# Tuning a minibinder against an Amborella Bet v I family protein

The target is a Bet v I/major latex protein domain-containing protein from Amborella trichopoda. Every structure and binding effect described here is a computed prediction, and nothing has been measured.

Target sequence: MEGLVWDELQVKISADALWDVYGTGKLGNLIPKLIPNIINAIHFLEGDGAEGTVIHICFAPGTPGPSSYKERFVKIDNEARVKEALAIEGLKEFGFKKYLVRLEIQEKPGGISVIKSSIQYEIDEEHAWTPPPITIMPFKLIAEKVANYLSESH

Starting design: MKEKKKELYKEFAKVFQKAVIEIVKDNPELKELLKNDKVQEILKEAFENAFEAYMKRDEKLSPEKFKKILYNVAQIILFAILIENIRKKQ

The two are predicted to dock like this:
Amino acid sequence: MEGLVWDELQVKISADALWDVYGTGKLGNLIPKLIPNIINAIHFLEGDGAEGTVIHICFAPGTPGPSSYKERFVKIDNEARVKEALAIEGLKEFGFKKYLVRLEIQEKPGGISVIKSSIQYEIDEEHAWTPPPITIMPFKLIAEKVANYLSESH
Amino acid sequence: MKEKKKELYKEFAKVFQKAVIEIVKDNPELKELLKNDKVQEILKEAFENAFEAYMKRDEKLSPEKFKKILYNVAQIILFAILIENIRKKQ
């Protein structure tokens, strides 16, 4: 079973300011500070946020699901402002054959940007259910918190 | 055959219900959310979808393997419920 969940958030923050966070290790360092009740820690196991980086995402205690999982940044395109992170460990026992996070910053006229978030997934036959209970809401929440953080900093 | 399907449904429904209780026991927010009729409907639908998928398989899983799958389904749906509730509160 294959699928896609996505969200778009329009914000009055420059694309460069957003990409400075999303396209680097700054996002991983901010997330546990912005949503500690969901994500307790993010550890950089390999790299510092560039393409090829491996992170270990640890969920807050008592959160259902995997206690943690690992992602590799398989694409960082600074010109297109696109980042893709592929789950490489920790989600297979929940039936995920593929779990690909895509984050994009789109510039708009008037000092406006759009934060685009998506998860492209594949679920094995043993875990096939409809509708799959996969949510984009953590990434929507992160986008809201990052935008608020940047607006307060300026 | 219908009688056997009903017996399997009851057995696996109990397994799913026990999994939900176990998963939320240390999460007061989720325990409170379980009182909500909409949350109960979401959980029941998730179970029924998993059970129908199990019954439709050409090659059946062992009951023990399906019990593990039901535990994983409960975890994923409860995660989605928790995240949605956290987002609504801000």

The starting design is a 90-residue helical minibinder that meets the target mainly through its fourth helix. Binder residues Ile23, Leu30 and Leu78 gather around the target's Pro64, while Ile76, Ile77, Phe79, Ala80 and Ile83 lie along the target's stretch from Pro133 to Pro138. At either end of the helix, binder Lys65 and Arg87 form salt bridges with target Glu126 and Glu144. Each mutant is compared with the parent, meaning the best design so far.

Mutant 1. With I23Y, I76V and L78I together, computed binding goes down sharply. In the parent, Ile23 and Leu78 rest against the target's Pro64, and Ile76 against its Pro133. The mutant has no reliable pose. Reshaping two partners of Pro64 may spoil that fit, but no single change can be blamed.

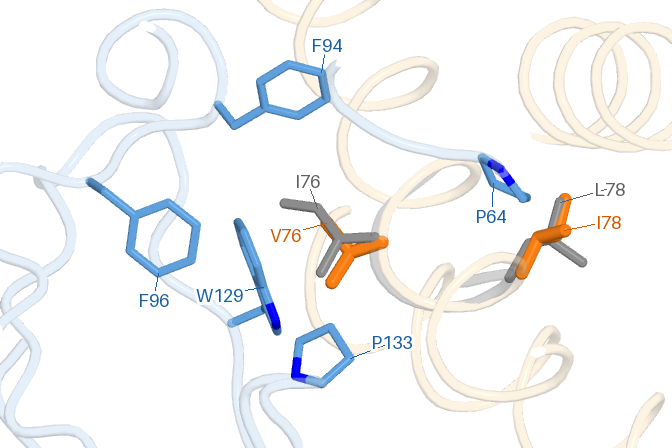
I76V and L78I on the parent's pose near target Pro64, Phe94 and Pro133, with old side chains gray, new ones orange and target residues blue. Only one of the repeated predictions is pictured each time, with dashes for its possible hydrogen bonds; some don't hold up in repeat predictions, and the text doesn't count them.

Mutant 2. N72A sends computed binding down. Asn72 lies against the target's Phe94 and hydrogen-bonds to its His127. Alanine has no polar side chain to make that bond, and touches target Trp129 instead. The binder's Gln75 also loses its bond to the backbone of target Gly65, suggesting that Asn72 helps seat the helix.

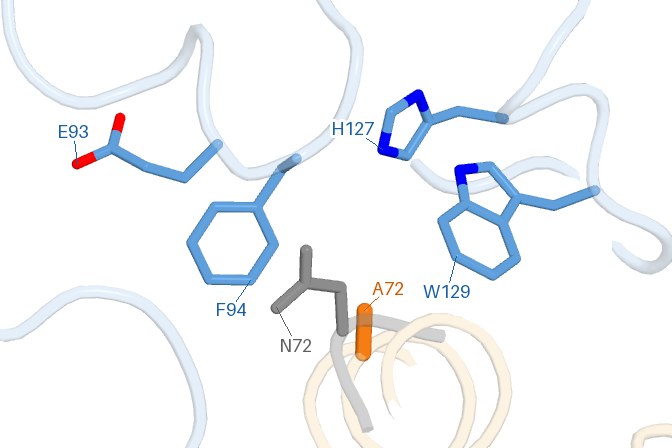
N72A beside target Glu93, Phe94, His127 and Trp129.

Mutant 3. Combining N27H, K65M and I77L brings a large drop in computed binding. The parent's Asn27 hydrogen-bonds to the backbone of target Gly62, its Lys65 pairs with target Glu126, and its Ile77 touches target Pro133. Methionine cannot form the salt bridge, but with three contacts altered and no dependable pose, the cause stays open.

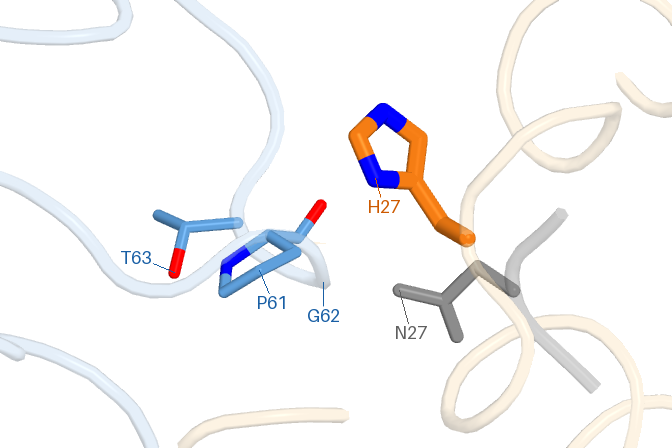
N27H near target Pro61, Gly62 and Thr63.

Mutant 4. After A80R, computed binding falls steeply. The small Ala80 sits against the target's Thr135, whereas arginine reaches to its Met137. The binder shifts, pulling Ile23 and Leu30 off target Pro64. There is probably too little room here for a long, charged side chain.

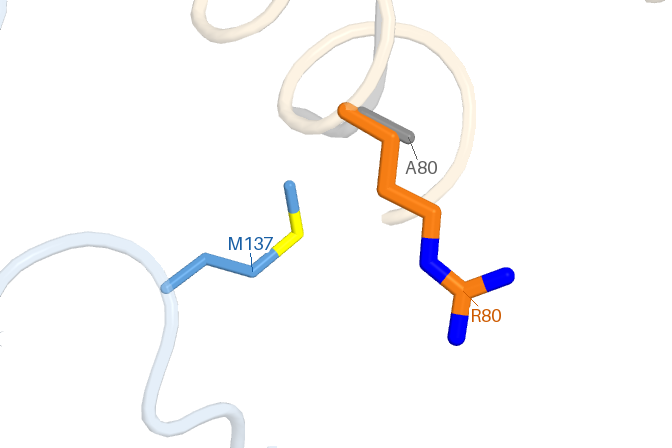
A80R by target Met137, with the parent laid onto the mutant's pose.

Mutant 5. Computed binding goes down with L82A. Leu82 only grazes the target's Thr63 and Pro64, and alanine still grazes Pro64. However, binder Phe79 leaves target Pro138 and binder Ala80 leaves target Thr135, so the leucine may work by supporting its neighbors.

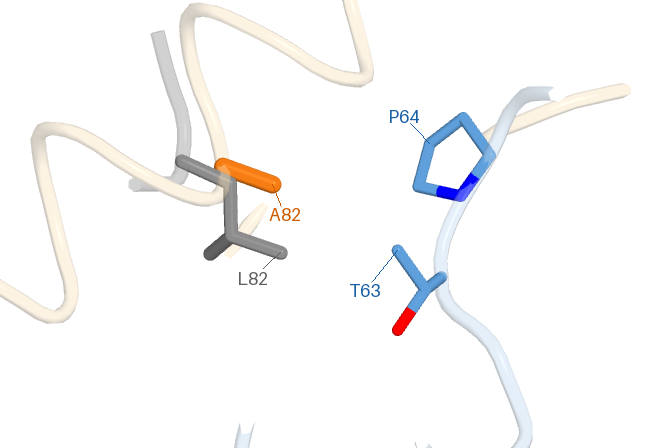
L82A next to target Thr63 and Pro64.

Mutant 6. The change I76L lowers computed binding. Leucine keeps isoleucine's contact with target Pro133 and adds Thr135, but the pose moves. Binder Ile23 and Leu30 lose target Pro64, and binder Asn27 switches its backbone partner from target Gly62 to Pro61. The local gain seems to cost a better fit elsewhere.

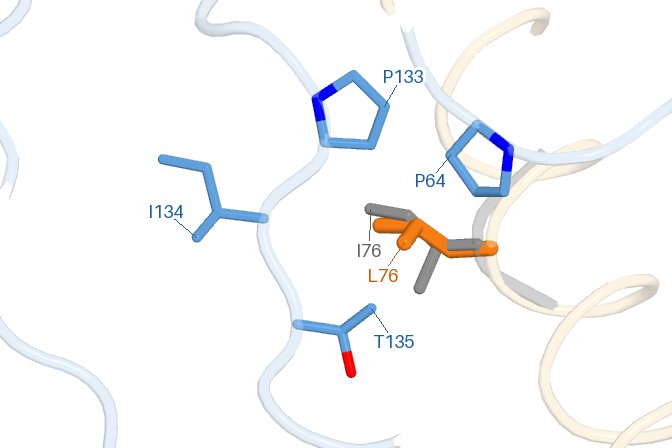
I76L near target Pro133 and Thr135, with the parent laid onto the mutant's pose.

Mutant 7. L78D drives computed binding far down, leaving no credible pose. Leu78 covers the nonpolar ring of the target's Pro64. Aspartate likely fails because it puts a charge, costly to strip of water, in that hydrophobic spot.

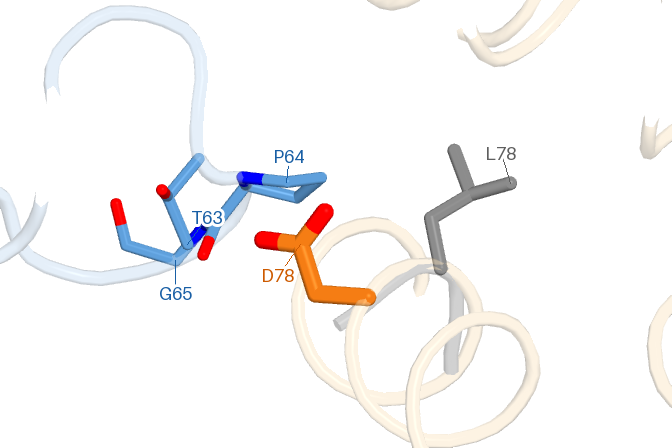
L78D on the parent's pose, near target Thr63, Pro64 and Gly65.

Mutant 8. With N49K, computed binding drops heavily. Asn49, in the binder's third helix, just brushes the target's Thr130, and lysine finds no lasting partner. The binder shifts, and its Ile23 and Leu30 again lose target Pro64. The contacts at position 49 do not explain so large an effect.

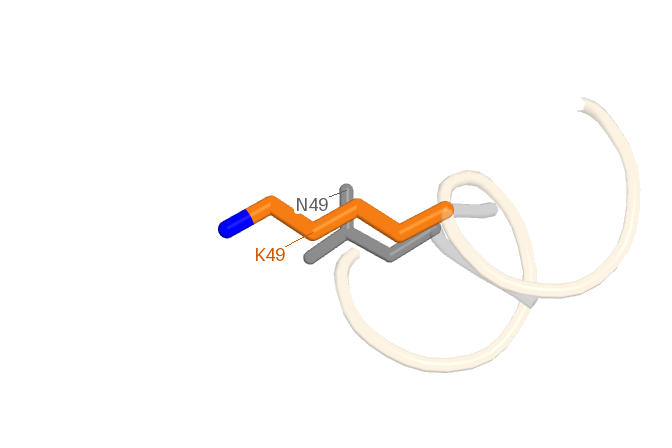
N49K with the parent laid onto the mutant's pose and no target residue near enough to draw.

Mutant 9. I83V raises computed binding, and this mutant becomes the parent. Valine meets the same target residues as isoleucine, Ile38, Met137 and Pro138, with one carbon fewer. Binder Phe79 now reaches target Ile38 and binder Arg57 bonds to the backbone of target Glu125, though binder Gln90 loses its bond to target Lys145. The smaller side chain may let the helix settle more comfortably.

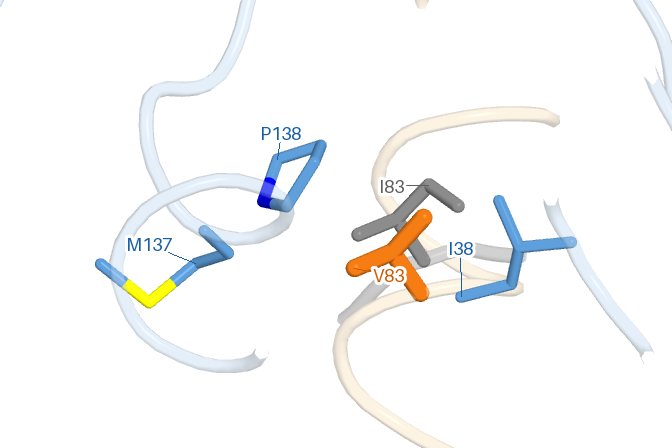
I83V among target Ile38, Met137 and Pro138.

Mutant 10. Under N72S, V83I and E84Y, computed binding goes down a long way. The parent's Asn72 touches target Phe94 and bonds to the backbone of target Glu93, while the shorter serine holds no stable contact. Ile83 keeps valine's partners, Tyr84 skims target Met137 as glutamate did, and the pose shifts. Both losing Asn72 and restoring Ile83 are unfavorable in earlier comparisons, but their shares here are unknown.

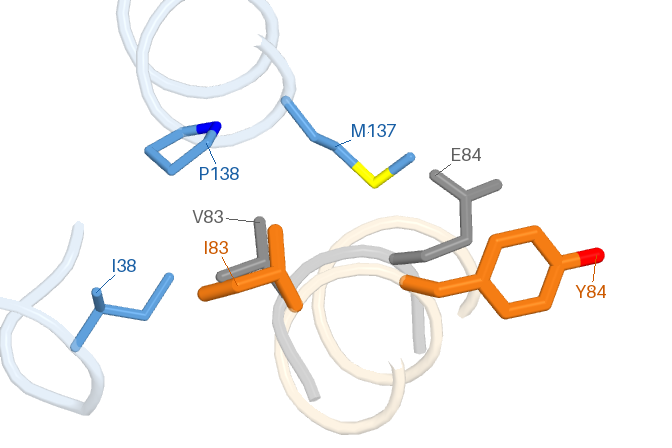
V83I and E84Y near target Ile38, Met137 and Pro138.

Mutant 11. Y54L, V83Y and I86V together cut computed binding severely, and no trustworthy pose emerges. In the parent, Tyr54 has no regular target contact, Val83 fills its hydrophobic site, and Ile86 rests on the target's Asn37 and Ile38. Tyrosine could crowd a site that prefers valine to isoleucine, although the other changes may contribute.

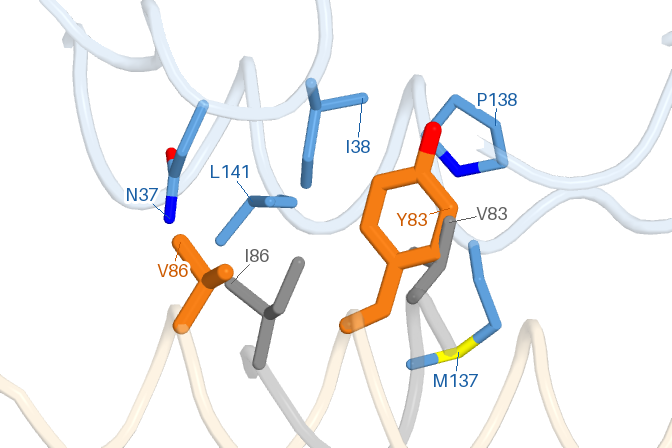
V83Y and I86V near target Asn37, Ile38, Met137 and Pro138.

Mutant 12. Computed binding goes up with I76G and R87Y, and both are carried forward. Glycine gives up the packing of Ile76 on target Phe94 and Pro133, barely reaching the latter. Arg87 pairs with target Glu144 but also lies near the like charge of target Lys140. Tyrosine removes that repulsion, keeps the packing on target Met137, Lys140 and Leu141, and hydrogen-bonds to Glu144. Binder Ala50 and Arg57 gain contacts with target Thr130 and Trp129, while binder Lys65 loses its salt bridge. The tyrosine offers a plausible explanation, but neither change is tested alone.

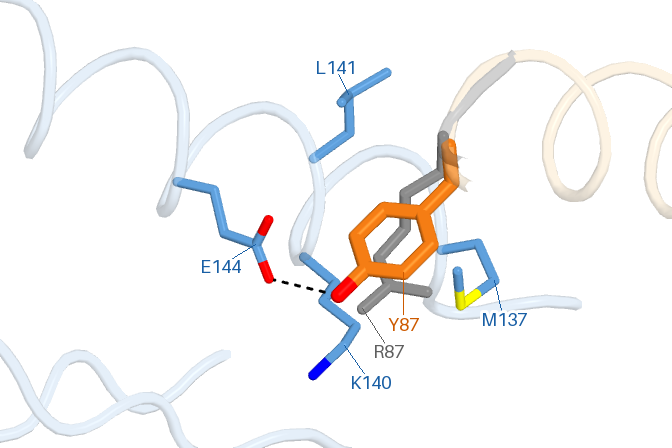
R87Y beside target Met137, Lys140, Leu141 and Glu144.

Mutant 13. Adding D26K, K44A and V73L lifts computed binding, so all three join the parent. Before and after, binder position 26 grazes target Gly62, position 44 has no persistent contact, and position 73 skims target Thr130 through Pro133. Binder Lys65 regains its salt bridge with target Glu126, and binder Phe79 loses target Ile38. The changed residues' own contacts do not account for the gain.

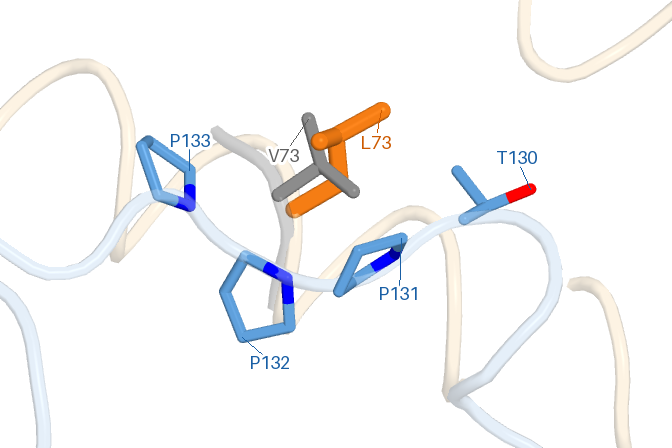
V73L alongside target Thr130, Pro131, Pro132 and Pro133.

Mutant 14. E48A, L61I and I69V leave computed binding about level, and the parent stays. Binder position 48 remains free of the target, and position 61 still only brushes target Glu126. Val69 keeps the contact of Ile69 with target His127 but loses Glu126, a trim that appears tolerable in this combination.

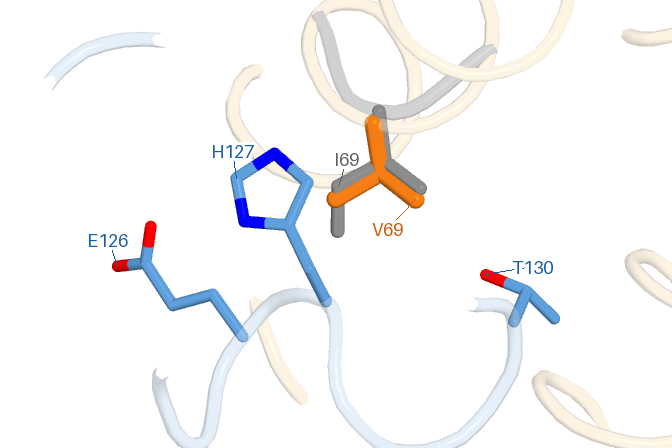
I69V near target Glu126, His127 and Thr130.

Mutant 15. With N49G, computed binding is essentially unchanged, and the change is not kept. Neither asparagine nor glycine engages the target consistently in this parent. The earlier drop with N49K therefore probably reflects the arrival of lysine more than the loss of asparagine.

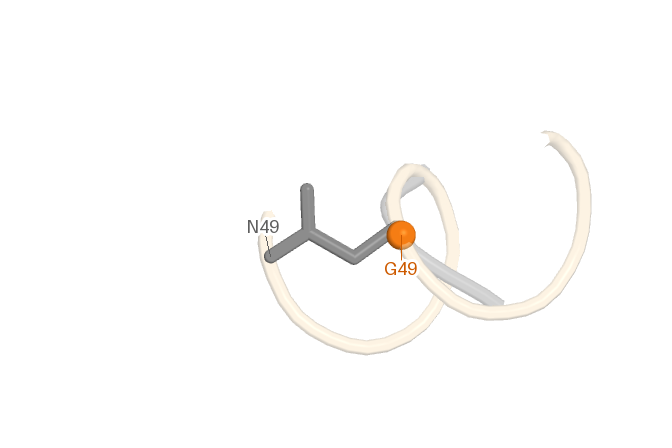
N49G, with no target residue near enough to draw.

The best design overall is mutant 13, carrying D26K, K44A, V73L, I76G, I83V and R87Y. Its computed binding is far above that of the starting design, and its interface is predicted with confidence.

Final design: MKEKKKELYKEFAKVFQKAVIEIVKKNPELKELLKNDKVQEILAEAFENAFEAYMKRDEKLSPEKFKKILYNLAQGILFAILVENIYKKQ

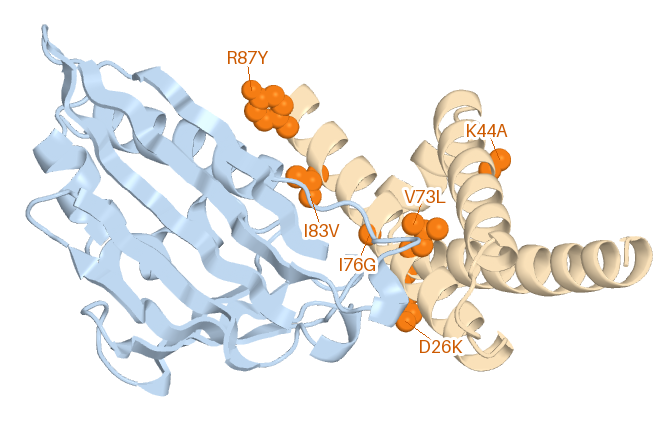
The final complex, with the target pale blue, the binder pale orange and side chains that differ from the start as orange spheres.

For this target, the predictions favor a long helix with closely fitted nonpolar side chains. Binder Ile23, Leu30 and Leu78 surround target Pro64, with Leu82 in apparent support. Binder Ile77, Phe79 and a small Ala80 follow the target's Pro133 to Pro138 stretch, and a compact Val83 sits with Ile86 against target Ile38. Among polar contacts, the predictions favor keeping binder Asn72, which bonds to target Glu93 and His127. The best design also pairs binder Asn27 and Gln75 with the backbone at target Gly62 and Gly65, binder Lys65 with target Glu126, and a neutral binder Tyr87 with target Glu144. The predictions disfavor aspartate at binder position 78, arginine at 80, lysine at 49, leucine at 76, alanine at 72 or 82, and extra bulk at 83. Above all, they argue against changes that tip the binder off the target's Pro64.